Scientist: The target is a ribosomal protein eL8/eL30/eS12/Gadd45 domain-containing protein from Bacillales.

Target sequence: MMKSKWTSLLGLATRAGKVISGEELVVREVRSQKAKLVILSNDASANTSKKILDKCSHYHVPVHKVPDRYTLGHAIGKDARVTIAVMDAGFAKSLITLLDES

Starting nanobody, numbered sequentially: EVQLVESGGGLVQPGGSLRLSCAASGFDFSLASMSWVRQAPGKGLEWIGRIRLKGSAEYNPSLKSLVTISRDNSKNTLYLQMNSLRAEDTATYYCAKVFYYDSENYYSLEILGYWGQGTTVTVSS

Modelled complex:
């Protein structure tokens, strides 16, 4: 089983209490400027994708897409999640760097 | 406030070379993927390429032999080197900051959130 560096780091951020998940909560934290990075699965519905991307564009929150909801969900100790927000600037900067490499 | 300012455009003869610069401010340049796009007179926008945070780049296959994208994160500057220029390379050249990364559509213009004003390159005898 191959583990990627960004999923491992996201797991650490989750254990540190710095990750939230779910469309409505992510949108709330994007609006409040508390979300520092949003991760969105490529298999999210068109409606969910548009909503998340429009809000992140408006509030200038970086977004990275990842392959699927199971990869993202498993990284945070869940079965599946289509979107999450990283709430810590340090974790967010490190994740952005790792995601760019992947 | 995000600002992108292109420079280095001008008149060049066919077969010539030119290096464009894009000065970036208002964001952490070292954490941003960047792209170059051009628009020939009367034509649509054409994606040239993008560059990752650490300097590797992907290019429009039709332009790959013509262009090289580089960045200097210590100077907050993006570069476009163009060689063997042809009349059809006459265009306004824009730098742009990627808003979101999409591994399947990295060439899409929709992922570009902020654009410079452009610099004009004219290739003429």
């Amino acid at each position: 089983m191959m583990k990627s560096k960004w999923t491992s780091l996201l797991g650490l951020a989750t254990r540190a209490g710095k990750v939230i998940s779910g469309e409505e909560l992510v949108v709330r934290e994007v609006r409040s400027q508390k979300a520092k990075l949003v991760i969105l699965s490529n298999d999210a519905s068109a409606n969910t994708s548009k909503k998340i991307l429009d809000k992140c564009s408006h509030y200038h929150v970086p977004v990275h897409k990842v392959p699927d909801r199971y990869t993202l969900g498993h990284a945070i100790g869940k079965d599946a999640r289509v979107t999450i927000a990283v709430m810590d600037a340090g974790f967010a900067k490190s994740l952005i760097t790792l995601l760019d490499e992947s | 406030e995000v600002q992108l300012v292109e420079s280095g455009g001008g008149l060049v003869q066919p077969g010539g070379s030119l290096r464009l610069s894009c000065a970036a401010s208002g964001f952490d340049f070292s954490l941003a993927s960047m792209s170059w796009v051009r628009q020939a007179p009367g034509k649509g926008l054409e994606w040239i390429g993008r560059i990752r945070l650490k300097g590797s780049a992907e290019y429009n296959p039709s332009l790959k032999s013509l262009v090289t994208i580089s960045r200097d994160n210590s100077k907050n500057t993006l570069y476009l080197q163009m060689n063997s220029l042809r009349a059809e390379d006459t265009a306004t050249y824009y730098c742009a900051k990627v808003f979101y990364y999409d591994s399947e559509n990295y060439y899409s213009l929709e992922i570009l959130g902020y654009w410079g004003q452009g610099t004009t390159v004219t290739v003429s005898s």

Colleague: All the structures and binding changes here are computational predictions, not observations.

Scientist: The binder's Glu104, in CDR3, only grazes target Asn42. Does the E104R mutant lose or gain affinity?

Colleague: Neither is predicted, so the starting design remains the incumbent. Arginine rests against target Asn42 but lies near target Lys65, whose like charge may cancel the benefit.

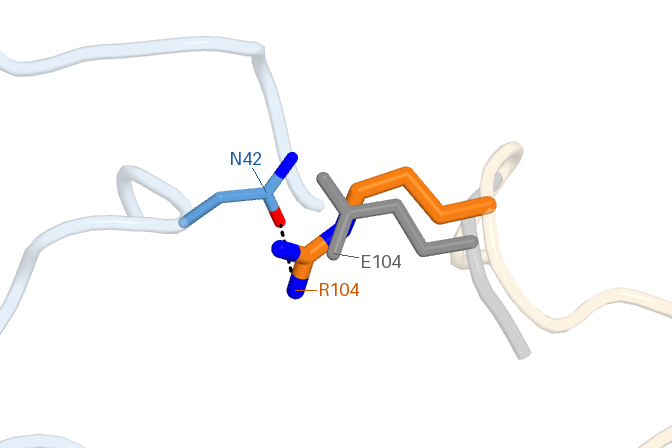
E104R beside target Asn42, with the old side chain gray, the new one orange and the target blue. Throughout, dashed lines are the polar contacts of just the one model drawn; the description keeps to bonds found in a majority of the models.

Scientist: Binder Phe99, in CDR3, lies against target Leu53, Cys56, Ser57 and Val63. How would you classify F99Q combined with E104R?

Colleague: As affinity-enhancing in the model, and both mutations carry forward. Gln99 keeps only the contact with target Ser57, Arg104 meets target Asn42, and binder Tyr114 gains a hydrogen bond to the Ser57 backbone. Since E104R alone is neutral, glutamine probably drives the gain, perhaps suiting this partly polar patch.

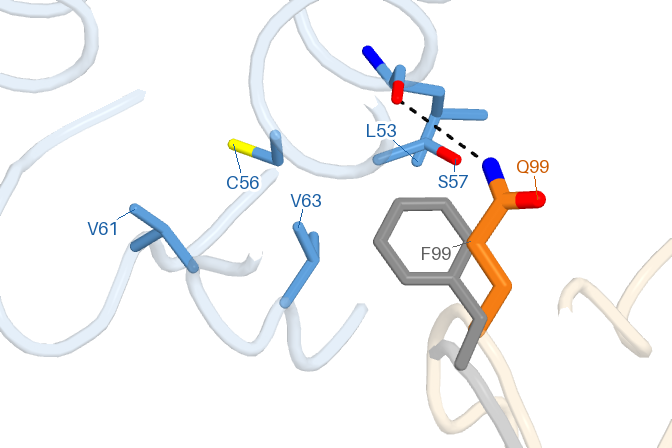
F99Q among target Leu53, Cys56, Ser57, Val61 and Val63.

Scientist: In CDR2, binder Arg52 leans on target Asp100. Does R52H favor binding or disfavor it?

Colleague: It is predicted to disfavor it. Histidine keeps the contact and hydrogen-bonds to that aspartate, including its backbone, so the contacts don't explain the loss. Arginine's positive charge may matter near an acid.

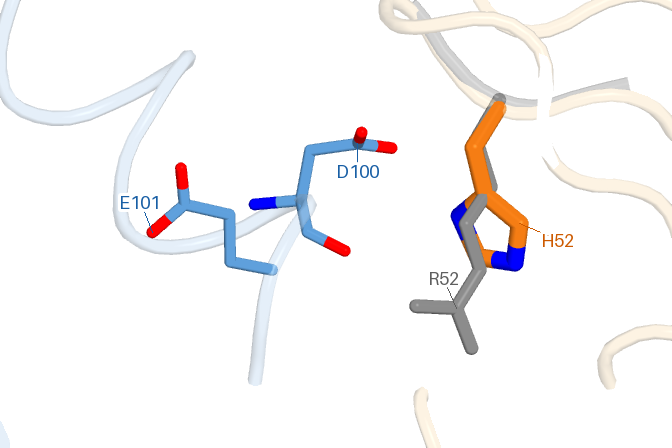
R52H beside target Asp100 and Glu101.

Scientist: Binder Leu53, in CDR2, touches target Asp100 and hydrogen-bonds to it through its own backbone, while Gln99 touches target Serine 57. What happens to affinity with L53V and Q99L?

Colleague: Computed affinity falls. Those contacts survive, binder Arg50 adds a salt bridge to target Asp100, and binder Lys54 settles against target Thr97 and Glu101. The cost could lie in the shorter valine or the lost amide, but the contacts don't say.

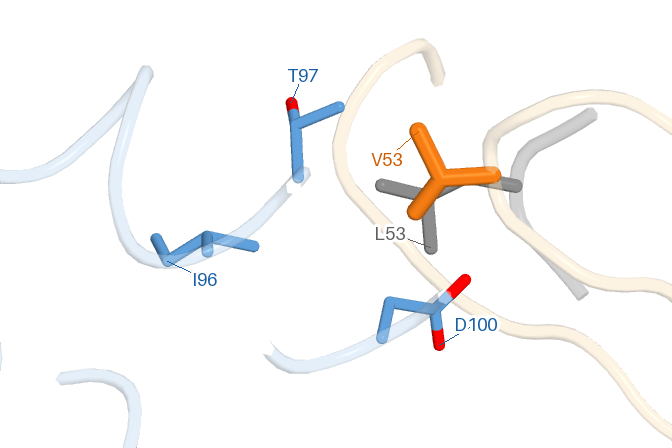
L53V near target Ile96, Thr97 and Asp100.

Scientist: Q99W replaces that same glutamine, and Y106P changes a CDR3 residue with no lasting target contact. Is this a gain-of-affinity pair?

Colleague: No, predicted affinity drops sharply. Trp99 covers the patch phenylalanine once did and pairs backbones with target Val63, but binder Tyr101 loses its own bond there and its contact with target His64. Pro106 stays off the target. Either tryptophan's bulk or proline's rigidity could distort the loop.

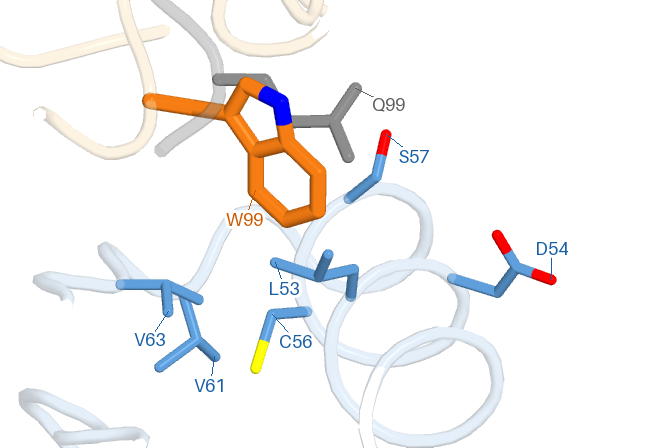
Q99W among target Leu53, Cys56, Ser57 and Val63.

Scientist: L53I alters the binder leucine on target Asp100, and S103G a CDR3 serine with no stable partner. Do they disrupt association?

Colleague: Yes, modelled association weakens, although Ile53 retains target Asp100 and adds Ile96. Gly103 makes no steady contact. Branching near the backbone at 53, or extra flexibility at 103, may be responsible.

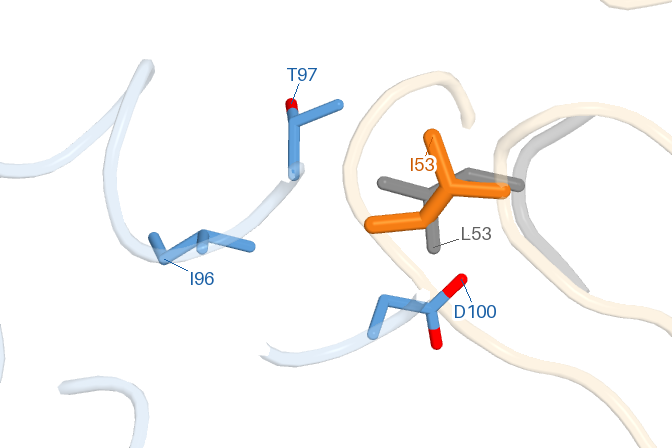
L53I near target Ile96, Thr97 and Asp100.

Scientist: In CDR3, binder Tyr100 sits against target Leu53, Val63 and Lys65, while Glu110 has no steady contact. Does the mutant with Y100F and E110S lose or gain affinity?

Colleague: It gains predicted affinity and becomes the incumbent. Phe100 keeps target Leu53 and Val63, and Ser110 remains uninvolved. Shedding a hydroxyl may suit those hydrophobic residues, though removing the negative charge could also contribute.

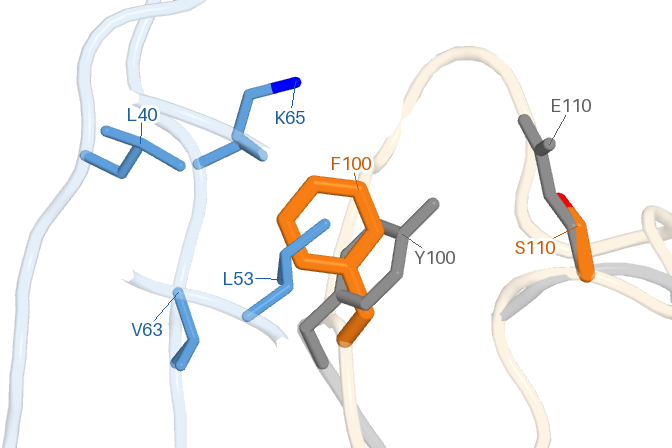
Y100F and E110S with target Leu40, Leu53, Val63 and Lys65.

Scientist: Binder Phe100 touches that hydrophobic pair, and nearby Asp102 touches target Lys65. How do you classify F100W with D102P?

Colleague: As affinity-reducing, by prediction. Trp100 reaches target Lys65 as well, but Pro102 hardly meets it. New links from binder Arg50 to target Asp100 and binder Ser103 to target Asn42 don't compensate. The ring may be too large, or the lysine may prefer an acidic neighbor.

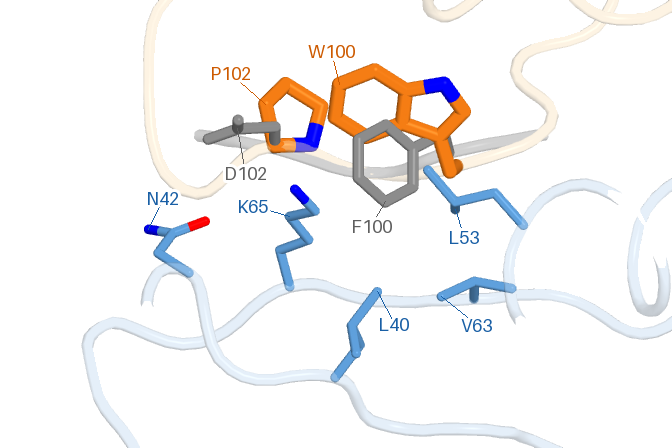
F100W and D102P with target Asn42, Leu53, Val63 and Lys65.

Scientist: Binder Arg52 now both touches target Asp100 and hydrogen-bonds to its backbone. Does R52K favor binding or disfavor it?

Colleague: The model says it disfavors it. Lysine keeps the contact and the charge but loses the bond. With histidine also worse, arginine's combination of reach, charge and hydrogen-bond donors seems to matter.

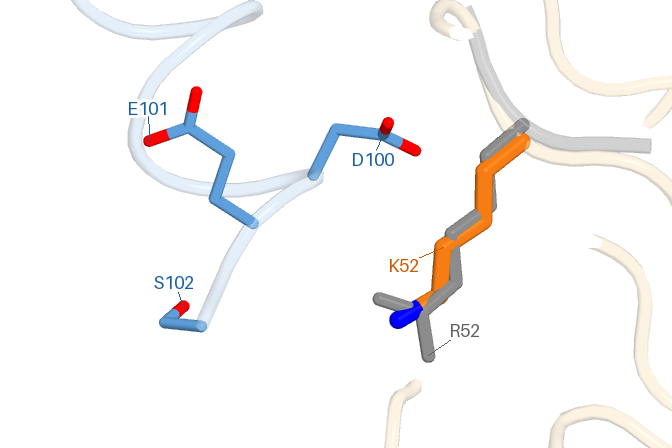
R52K beside target Asp100, Glu101 and Ser102.

Scientist: Binder Leu53 holds target Asp100, and binder Lys54 forms a salt bridge with target Glu101. What happens with L53Y and K54S?

Colleague: Expected affinity falls steeply. The mutant can't be placed reliably on the target, so its contacts are unknown. A bulky ring, the missing positive charge, or both may unseat CDR2.

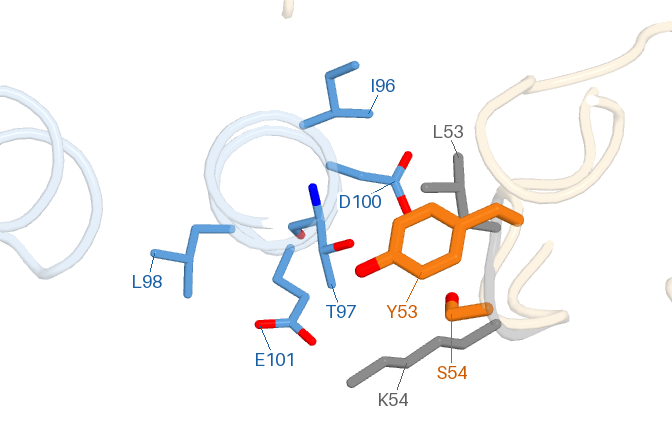
L53Y and K54S laid onto the earlier design's pose, near target Ile96, Thr97, Asp100 and Glu101.

Scientist: In CDR1, binder Leu31 nestles against target Lys93 and Ile96. Is L31I a gain-of-affinity mutation?

Colleague: No, predicted affinity is about the same, and the incumbent stays. Isoleucine touches the same residues, and binder Asp28 gains a salt bridge with target Lys93. Either hydrophobic shape appears to fit.

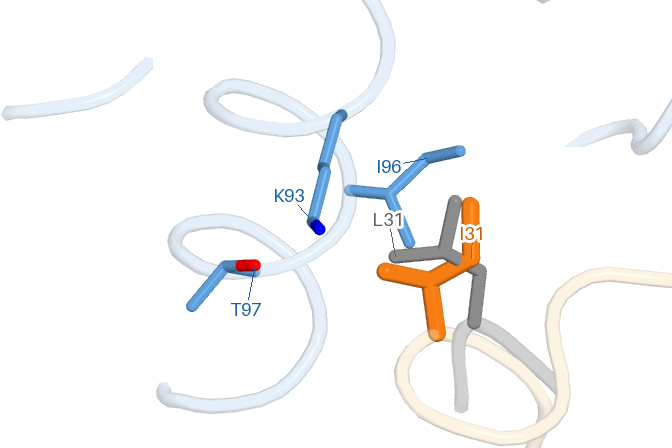
L31I beside target Lys93, Ile96 and Thr97.

Scientist: Binder Tyr101 pairs its backbone with target Val63 and Lys65, and touches Val63 and His64. Does Y101G, together with L53N at the contact with target Asp100, disrupt association?

Colleague: Yes, severely in the prediction, and no dependable bound arrangement emerges. Glycine may loosen the strand pairing, and asparagine gives up leucine's hydrophobic surface, but their effects can't be separated.

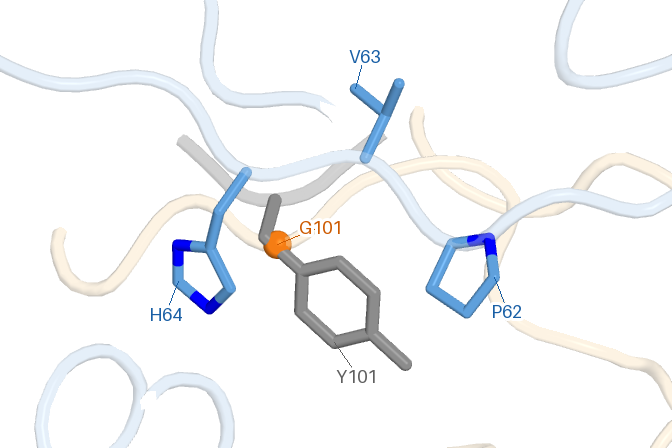
Y101G beside target Pro62, Val63 and His64.

Scientist: Binder Arg104 just brushes target Asn42 in the incumbent, and binder Leu53 still holds target Asp100. Do L53Y and R104W lose or gain affinity?

Colleague: They lose a great deal of predicted affinity. Tyr53 touches target Thr97 and Asp100 but lacks the backbone hydrogen bond, and binder Arg52 loses its bond too. Trp104 spreads over target Asn42, Lys65, Val66 and Pro67. Both mutants containing L53Y fare badly, which casts suspicion on tyrosine without isolating it.

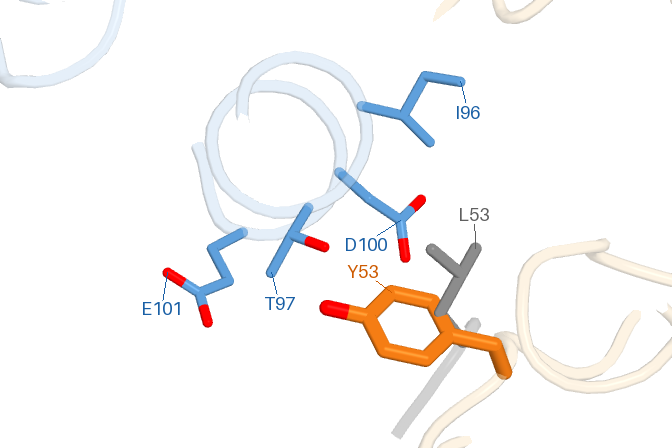
L53Y near target Ile96, Thr97, Asp100 and Glu101.

Scientist: Binder Phe100 rests on target Leu53 and Val63. How would you classify F100L?

Colleague: As affinity-enhancing in the model, making it the incumbent. Leucine keeps both contacts and adds target Lys65. A smaller aliphatic side chain probably fits this patch better than a ring.

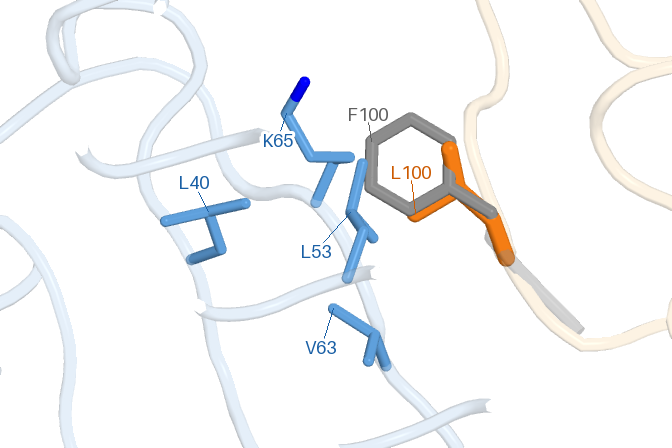
F100L among target Leu40, Leu53, Val63 and Lys65.

Scientist: Binder Gln99 now hydrogen-bonds to the backbones of target Cys56 and Val61, touches Ser57 and pairs backbones with Val63. Binder Tyr101 still lies along the target strand. Do Q99I and Y101V favor binding or disfavor it?

Colleague: They strongly disfavor predicted binding. Backbone pairing survives, and binder Asp102 gains a salt bridge to target Lys65, but isoleucine can't make glutamine's side-chain bonds. Val101 no longer rests on target Val63, and binder Arg52 loses its hydrogen bond. The missing amide is a plausible cause.

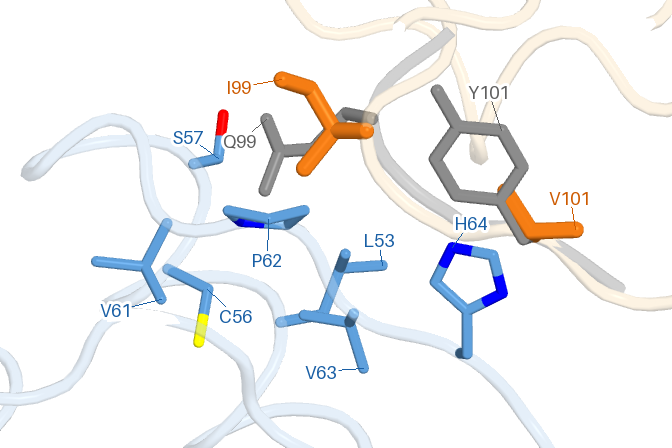
Q99I and Y101V with target Cys56, Ser57, Val61, Val63 and His64.

Scientist: Binder Tyr114, in CDR3, touches and hydrogen-bonds to target His60. What happens when Y114L accompanies Y101V on the paired strand?

Colleague: Computed affinity holds about steady, and the incumbent stays. Val101 keeps the backbone pairing and target His64, while Leu114 loses steady contact and binder Arg52 again loses its bond. Both tyrosines seem replaceable, which points to Q99I as the main cost in the previous mutant.

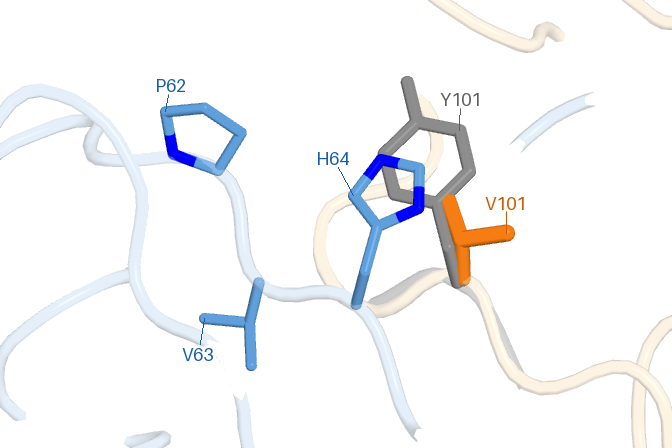
Y101V beside target Pro62, Val63 and His64.

Scientist: Which design comes out best overall?

Colleague: The one carrying F99Q, Y100L, E104R and E110S. It is predicted to bind far better than the start, with a confidently modelled interface.

Its sequence: EVQLVESGGGLVQPGGSLRLSCAASGFDFSLASMSWVRQAPGKGLEWIGRIRLKGSAEYNPSLKSLVTISRDNSKNTLYLQMNSLRAEDTATYYCAKVQLYDSRNYYSLSILGYWGQGTTVTVSS

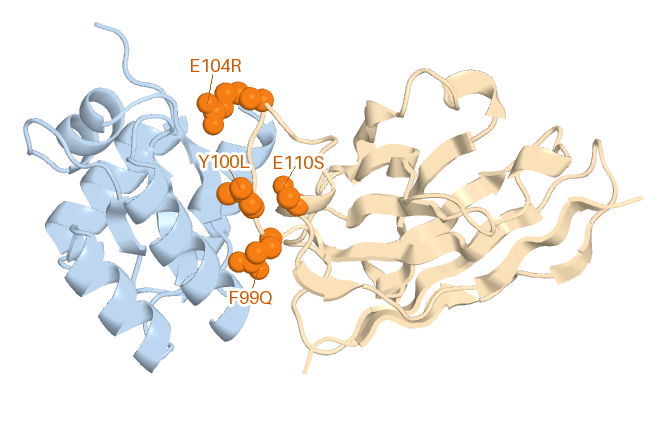
The final complex, with the target pale blue, the binder pale orange and side chains that differ from the start as orange spheres.

Scientist: What does this target want from a binder?

Colleague: The predictions favor a CDR3 that pairs backbones with the target strand at Val63 and Lys65. On the binder, they favor glutamine at 99 to bond with the target backbone, leucine at 100 for the hydrophobic patch, and tyrosine or valine at 101. In CDR2 they favor keeping Arg52, Leu53 and Lys54 against the target's acidic Asp100 and Glu101. Binder positions 31, 104 and 114 tolerate some change.

They argue against histidine or lysine at binder 52 and aromatic rings at 100. Less certainly, because those mutations come in pairs, they also discourage hydrophobic residues at 99, replacing the binder's Leu53, and putting glycine or proline into this stretch of CDR3. Extra contacts alone don't ensure better predicted binding.